Researcher: The target is bacterial translation initiation factor IF-3: MEKRYRVNWQIRAKDVRVIDPDGKQIGIMPLREALRKAEEYGLDLVEVAPNADPPVCRIMDYGKFKYIQSKKAQEAKRKQHAATQIKEIKLRPSTDEHDLQIKLRKIKEFLGDGHKTKVRIIFRGRELAHKEVGEGLMQRILQEVSGIGKPDYQPKFEGRQIVVMLSPLSSKG

The starting minibinder is: SSAVDKFGEELKSKIKNPKNQELFDAIFSTTVIMAYMIIKDENGDDVSSEEMDRRTIDRMRPLMEELEKELNQ

Co-folded model of the target and the binder:
């Protein structure tokens, strides 16, 4: 939940430091004078630092301030959620070198962006007779991304596929 | 955001007096929200979060640097 501020007549201080809407200090004054100044702007007086001596108040549209503060918090939450979204890359054991390089670039991009990345090598038909080909491919992928990602577990053969989850080692903007 | 937070911490670290650091924080934190509001009003949702941070810092820099110098005497 967002921090709740004392506003207007909710403020209990005798004297306050007043900041104008543009962020400039107006000065220290009695609360009643600060309230009159806020009224001259057609705005609210908001106690933004109650523990300061004297408490700090800023003149602003409190309703709009709260709306924007909440919206900014929601956007940060969405970005964090999107950044932790698991991405998935699928390959075949028969994936050629050109296509492999495209897939590796994507895996590296996802890991660099901070995403966990699930890598699946899917076997179909006659490919199942040669599981070692897919196992070799998976080991090569792990080697190629080792500088920016690590497996959460040893790759596992599950039904007709080899699966691993990769976690980013560290993220830098 | 971390870019805006880092900018604020860099300026605040130059302020020696803890009371003045508190004042800086109060002005800085609310100025971030006001700058964000202005940029959103001007551009809607068409600005990436990275660009929002850059524009927020650019808008705040003259005011916050002047405040830092004033509070550091």
């Amino acid at each position: 939940m967002e921090k709740r501020y004392r506003v207007n007549w909710q403020i209990r201080a005798k004297d306050v430091r007043v900041i104008d809407p543009d962020g400039k200090q107006i000065g220290i004054m009695p609360l009643r004078e600060a309230l009159r100044k806020a009224e001259e702007y057609g705005l609210d007086l908001v106690e933004v630092a109650p523990n300061a001596d004297p408490p700090v108040c800023r003149i602003m549209d409190y309703g709009k301030f709260k709306y924007i503060q909440s919206k900014k918090a929601q956007e940060a939450k969405r970005k964090q959620h999107a950044a932790t979204q698991i991405k998935e890359i699928k390959l075949r054991p028969s994936t050629d070198e050109h296509d492999l390089q495209i897939k590796l670039r994507k895996i590296k991009e996802f890991l660099g962006d901070g995403h966990k990345t699930k890598v699946r090598i899917i076997f179909r038909g006659r490919e199942l007779a040669h599981k070692e080909v897919g196992e070799g491919l998976m080991q090569r992928i792990l080697q190629e991304v080792s500088g920016i990602g690590k497996p959460d577990y040893q790759p596992k053969f599950e039904g007709r596929q080899i699966v691993v989850m990769l976690s980013p080692l560290s993220s830098k903007g | 955001s971390s870019a805006v937070d880092k900018f604020g911490e860099e300026l605040k670290s130059k302020i020696k007096n803890p009371k003045n650091q508190e004042l800086f924080d109060a002005i800085f934190s609310t100025t971030v929200i006001m700058a964000y509001m202005i940029i959103k009003d001007e551009n809607g949702d068409d600005v990436s979060s990275e660009e929002m941070d850059r524009r927020t810092i650019d808008r705040m820099r003259p005011l916050m640097e002047e405040l830092e110098k004033e509070l550091n005497q």

Modeller: Every structure and every rise or fall in binding here is a computational estimate, not a measurement.

Researcher: In the first trial, does predicted binding go down after the binder mutations L23→T + M34→S?

Modeller: No, it goes up, and this becomes the baseline. Binder residue 23 leaves target R17 and V56 for A52, while residue 34 trades packing against target M60 for a hydrogen bond to R58. The binder shifts: its A26, I27 and T30 now meet target A49, V56 and Y5, respectively. Its I27 leaves target I19, and I27 and T30 lose their hydrogen bonds to target R58. The smaller side chains may let the second helix settle better, though neither earns the credit alone.

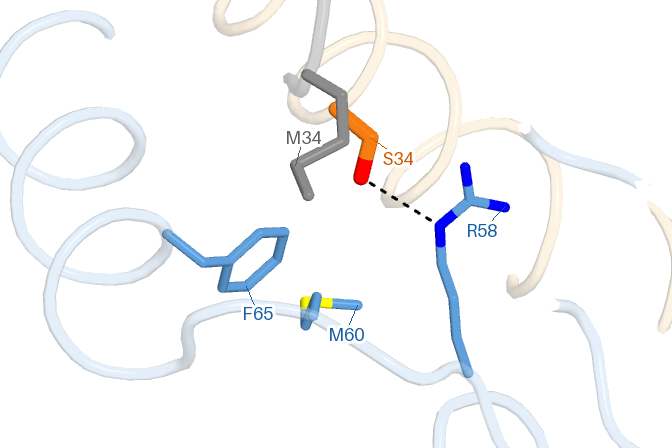
Binder M34→S beside target R58, M60 and F65, with the old side chain gray, the new one orange and target residues blue. These views use one predicted model apiece and draw its polar contacts as dashes; only those that persist from model to model count as bonds in the text.

Researcher: True or false: relative to the baseline, Y36→M + L63→S is predicted to favor binding.

Modeller: False; it is expected to disfavor binding strongly. Binder residue 36 moves from target I68 to K72. On the binder's third helix, L63 lies against target I19, G23 and Q25, whereas serine only grazes G23. Binder E66 also loses its hydrogen bond to target Q25. Serine is probably too small and polar to cover that patch.

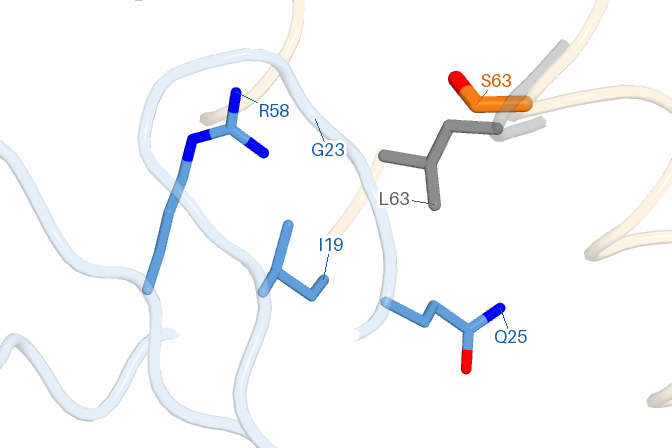
Binder L63→S near target I19, G23, Q25 and R58.

Researcher: Is A26→V + E70→D a predicted upgrade?

Modeller: No, a large downgrade, with no reliable placement of the binder. In the baseline, binder A26 sits against target A49, and binder E70 makes a salt bridge with target R17 and a hydrogen bond to Q25. Branched valine may crowd the first site, and the shorter aspartate may fall short at the second.

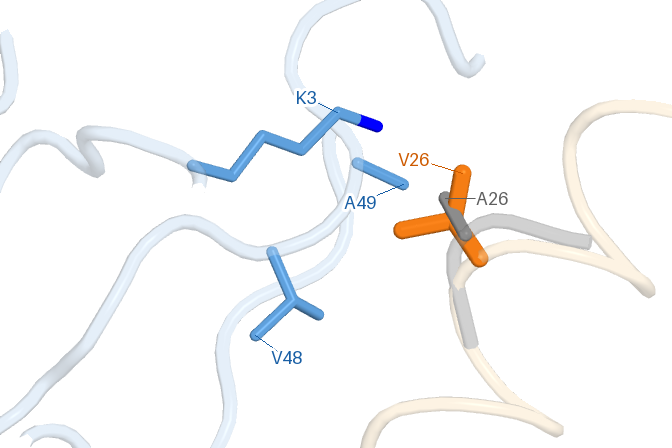
Binder A26→V near target K3, V48 and A49.

Researcher: Where does A26→I + L63→A land relative to the baseline?

Modeller: Far below it in predicted binding. The bound arrangement is uncertain, so I can only infer from the old contacts. Isoleucine adds bulk where alanine fits against target A49, while alanine at binder position 63 removes most of the side chain covering target I19, G23 and Q25.

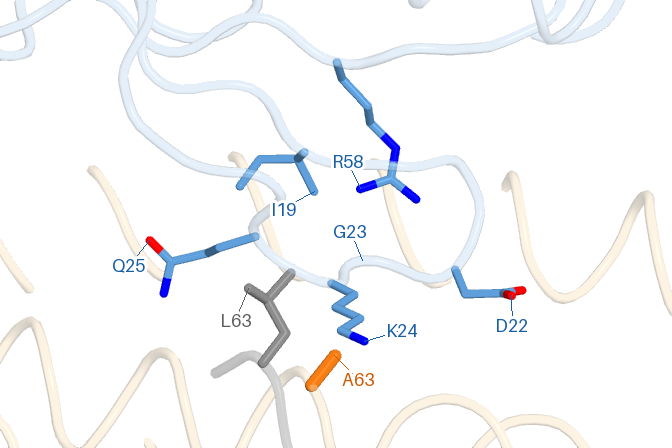
Binder L63→A near target I19, G23, Q25 and R58.

Researcher: Would T31→W + L63→N be expected to disrupt binding?

Modeller: Yes, predicted binding weakens. Binder T31 hydrogen-bonds to target R58; tryptophan instead rests against D22, G23 and R58. Binder N63 hydrogen-bonds to the target backbone at D22 and G23 but gives up leucine's packing with I19 and Q25. Binder I27 regains target I19, while binder E66 loses target Q25. The new contacts apparently fail to repay those lost.

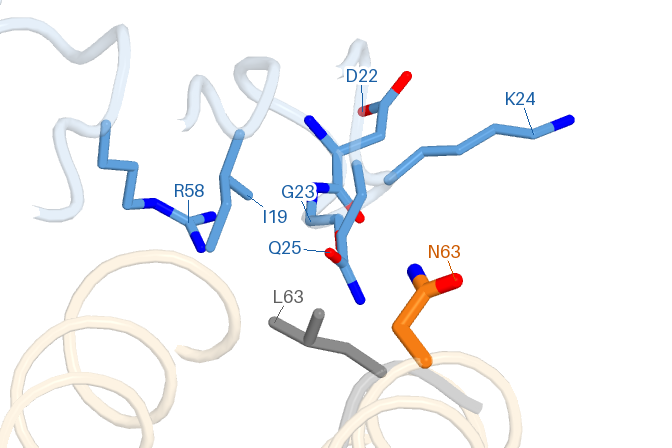
Binder L63→N near target I19, D22, G23 and Q25.

Researcher: After S34→H + S49→E, does modelled binding go down?

Modeller: No, it rises, and both mutations enter the baseline. Binder residue 34 exchanges its hydrogen bond to target R58 for packing against M60. Binder S49, in the third helix, has no lasting partner, but the longer, negative glutamate forms a salt bridge with target K79. Either gain could outweigh binder L63 losing touch with target G23.

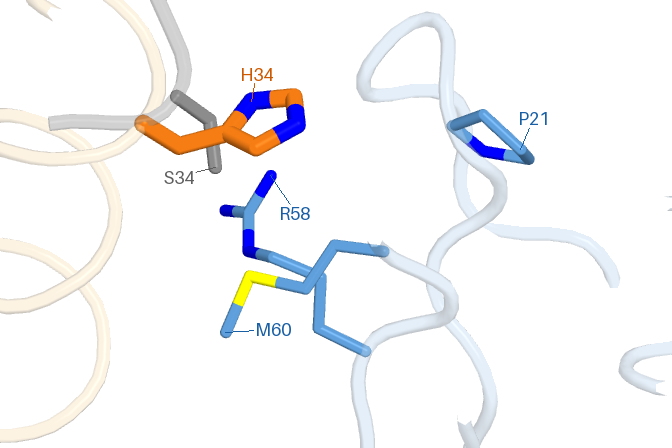
Binder S34→H near target P21, R58 and M60.

Researcher: True or false: H34→M + L63→Q should improve predicted binding over this baseline.

Modeller: False; the prediction is weaker. Binder M34 keeps target M60 and adds P21 and R58. However, binder Q63 meets target G23 in place of I19 and Q25, and binder E66 loses its bond to Q25. Losing leucine's nonpolar packing may cost more than methionine adds.

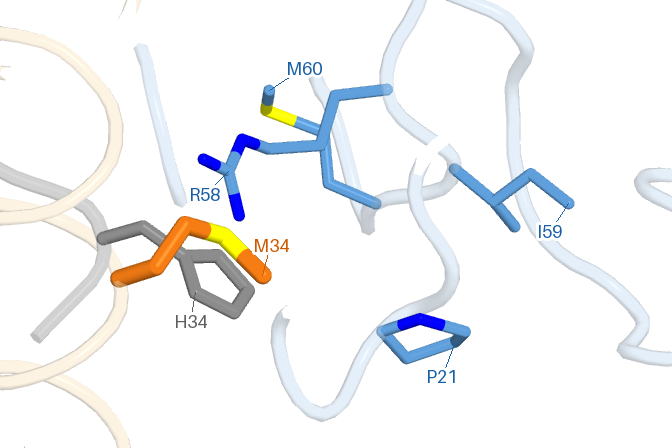
Binder H34→M near target P21, R58, I59 and M60.

Researcher: Is I33→M + E70→A an upgrade in the predictions?

Modeller: No, a steep downgrade. Binder M33 keeps isoleucine's target partners, F65, I68 and Q69, but alanine cannot reproduce binder E70's salt bridge to target R17 or hydrogen bond to Q25. The binder also shifts. Its I27 gains target I19 and its T30 swaps target Y5 for R58 and M60, while its E22 and H34 lose target N51 and M60, respectively. A lost polar anchor or the new shape at position 33 could be responsible.

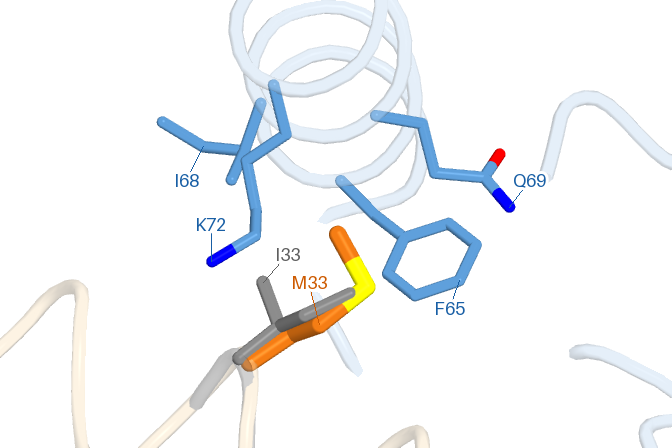
Binder I33→M near target F65, I68, Q69 and K72, with the old binder laid onto the new pose.

Researcher: Where do the predictions put T31→D + L63→Q?

Modeller: Far below the baseline, without a trustworthy bound structure. The mutations replace binder T31, which touches and hydrogen-bonds to target R58, and binder L63, which covers target I19 and Q25. Aspartate might seem suited to arginine, but its reach may be poor, or glutamine may do the damage.

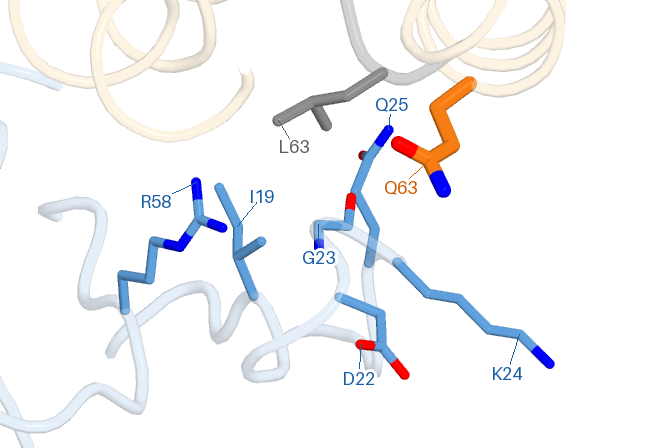
Binder L63→Q near target I19, G23, Q25 and R58.

Researcher: Would T30→Y + I33→N disrupt modelled binding?

Modeller: Yes, severely, and no dependable pose emerges. Binder T30 nestles among target Y5, V48 and F65, where tyrosine may not fit. Binder I33 lies against target F65, I68 and Q69, a largely nonpolar surface that probably offers asparagine little in return for shedding its water.

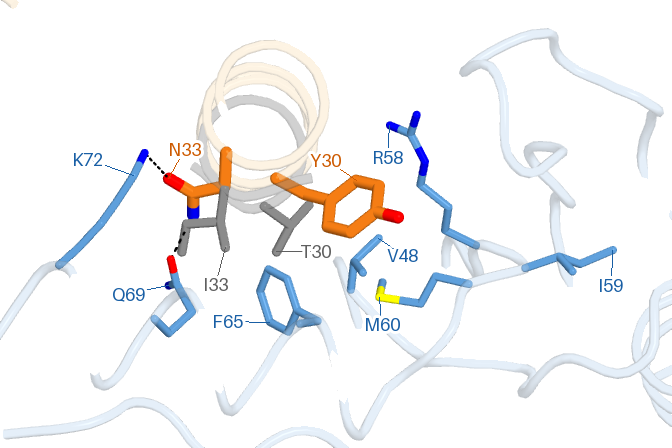
Binder T30→Y + I33→N near target V48, M60, F65 and Q69.

Researcher: Does computed binding drop after T23→L + H34→S?

Modeller: Yes, it drops. Binder residue 23 touches target A52 either way, while residue 34 leaves target M60 for R58. Binder L63 regains target G23, but binder E22 and E66 lose their hydrogen bonds to target N51 and Q25. Those losses, along with the M60 contact, may explain the decline.

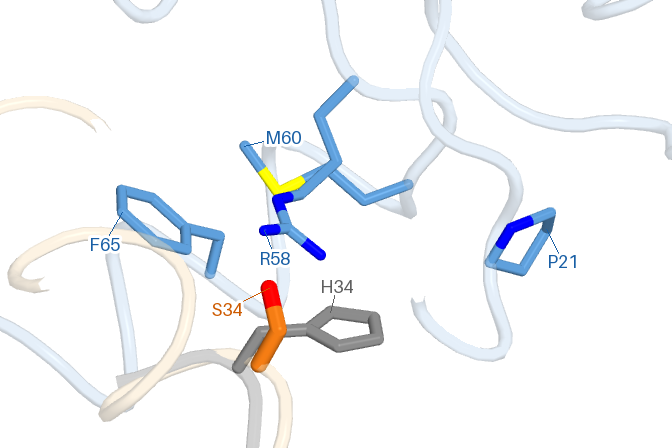
Binder H34→S near target P21, R58, M60 and F65.

Researcher: True or false: I33→N + E70→Q is expected to favor binding.

Modeller: False; predicted binding is much weaker, and the binder's position is unresolved. Asparagine again puts a polar group where isoleucine meets target F65 and I68. Glutamine could still hydrogen-bond to target Q25, but lacks the charge for a salt bridge with R17. Either change may contribute.

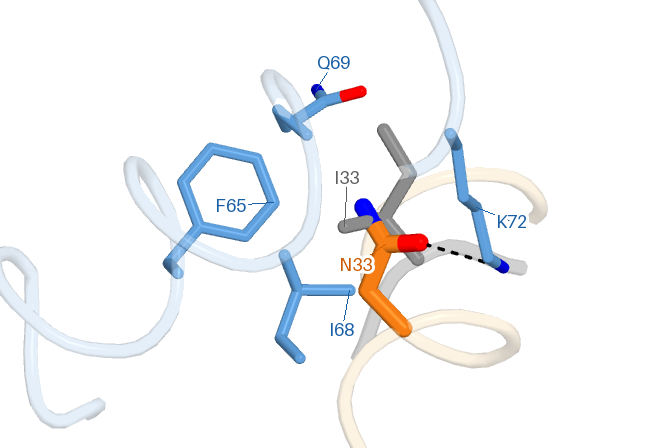
Binder I33→N near target F65, I68, Q69 and K72.

Researcher: Does E22→K + T31→V come out as an upgrade?

Modeller: No, a large predicted downgrade, with no clear docking arrangement. Lysine reverses the charge where binder E22 hydrogen-bonds to target N51. Valine keeps the shape of binder T31 but lacks its hydroxyl, so the hydrogen bond to target R58 is probably lost.

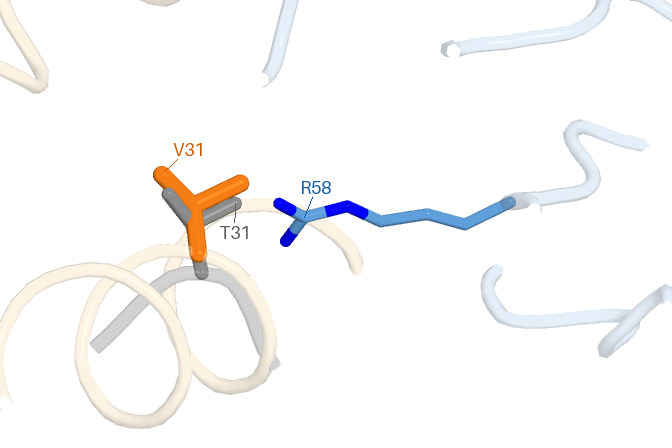
Binder T31→V beside target R58.

Researcher: Where does D41→P + L63→M land against the baseline?

Modeller: Below it in predicted binding. Proline removes binder D41's salt bridge and packing with target K64, and may strain the second helix. Binder M63 keeps target I19 but swaps Q25 for G23 and R58. Binder H34 gains target R58, while binder E66 loses its bond to target Q25. Even a nonpolar replacement for leucine fails to preserve the Q25 contacts here.

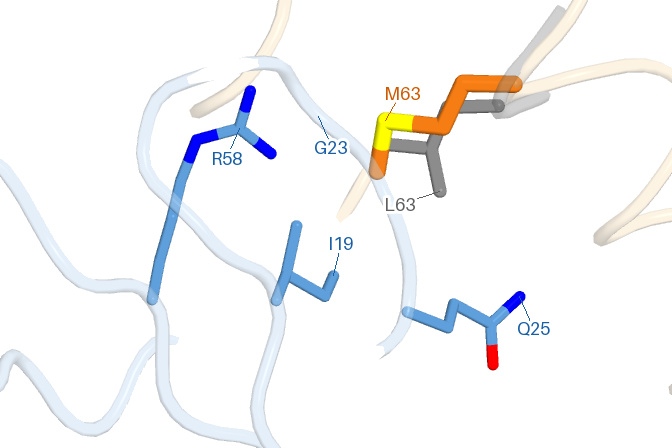
Binder L63→M near target I19, G23, Q25 and R58.

Researcher: Would T31→E + K40→R disrupt binding?

Modeller: No, it enhances predicted binding, and both mutations join the baseline. Binder E31 turns threonine's hydrogen bond with target R58 into a salt bridge; its extra length may allow a fit that aspartate misses. Binder K40 has no stable partner in the previous baseline, whereas arginine pairs with target E75 and lies against K71, despite their like charges. Binder H34 also gains target R58, and binder T30 loses its packing with target Y5. Either salt bridge could drive the gain.

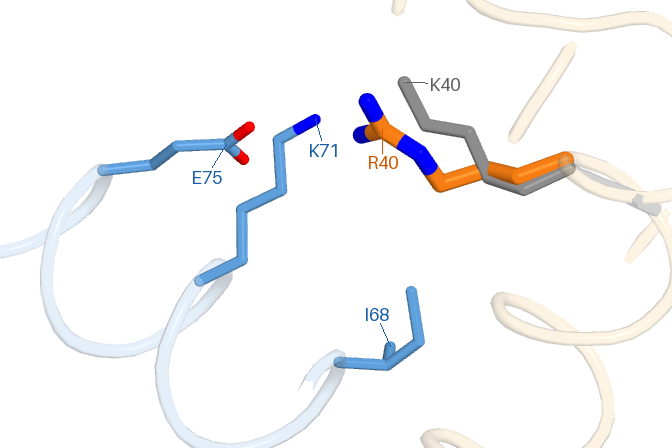
Binder K40→R near target I68, K71 and E75.

Researcher: True or false: K19→T + E31→K would favor binding in the predictions.

Modeller: False; it is heavily disfavored, and the binder cannot be placed with confidence. Binder K19 only brushes target N51, so the likelier cause is position 31, where lysine replaces the salt bridge to target R58 with a charge that should repel it.

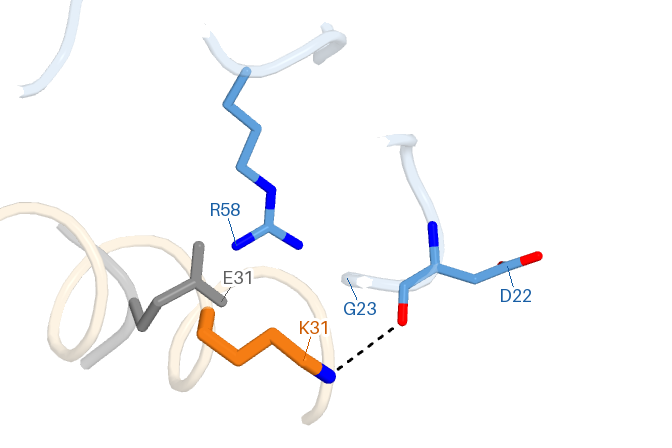
Binder E31→K near target D22, G23 and R58.

Researcher: Is I33→L + M37→L an upgrade?

Modeller: No, a predicted downgrade. Binder L33 keeps target F65 and Q69 but trades I68 for K72. Binder L37 keeps target K64 and I68 but misses F65. Binder D41's packing with target K64 and binder E49's salt bridge with target K79 also disappear. Both mutations stay hydrophobic, which suggests that shape and reach matter along this target helix.

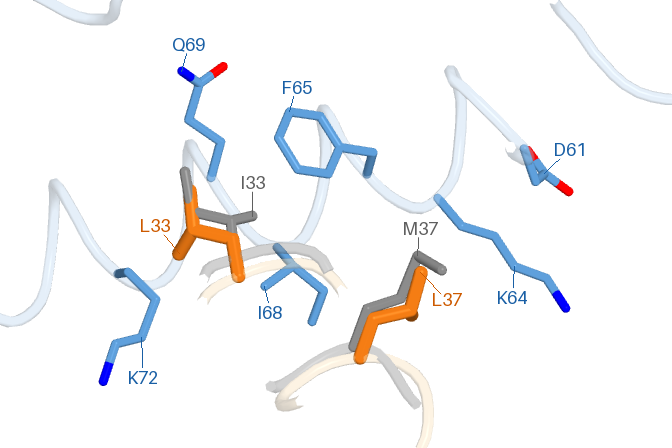
Binder I33→L + M37→L near target K64, F65, I68, Q69 and K72.

Researcher: Which design is best overall?

Modeller: The one carrying L23→T + T31→E + M34→H + K40→R + S49→E. It is predicted to bind far better than the start, with a confidently modelled interface: SSAVDKFGEELKSKIKNPKNQETFDAIFSTEVIHAYMIIRDENGDDVSEEEMDRRTIDRMRPLMEELEKELNQ

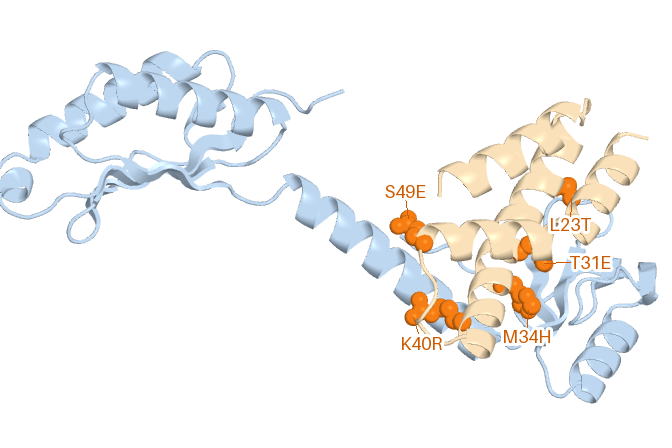
The final complex, with the target pale blue, the binder pale orange and side chains that differ from the start as orange spheres.

Researcher: What does this target want from a binder?

Modeller: Every trial pairs two mutations, so individual preferences are inferences. The predictions favor a helix with compact residues at binder positions 23, 26 and 30: threonine against target A52, alanine against A49, and threonine against V48 and F65, hydrogen-bonding to Y5. Binder I27 covers target V56, binder H34 meets target R58 and M60, and the binder's hydrophobic I33 and M37 fit around target F65 and I68, with its Y36 alongside.

Around that core, they favor complementary charges: binder E31, R40, D41 and E49 opposite target R58, E75, K64 and K79, respectively. Binder E22 hydrogen-bonds to target N51. On the third helix, binder L63 covers target I19 and Q25, while binder E66 and E70 hydrogen-bond to Q25.

The predictions disfavor designs with extra bulk at binder positions 26 or 30, asparagine at 33, lysine at 31 or proline at 41, and every tested variant that replaces L63 or E70.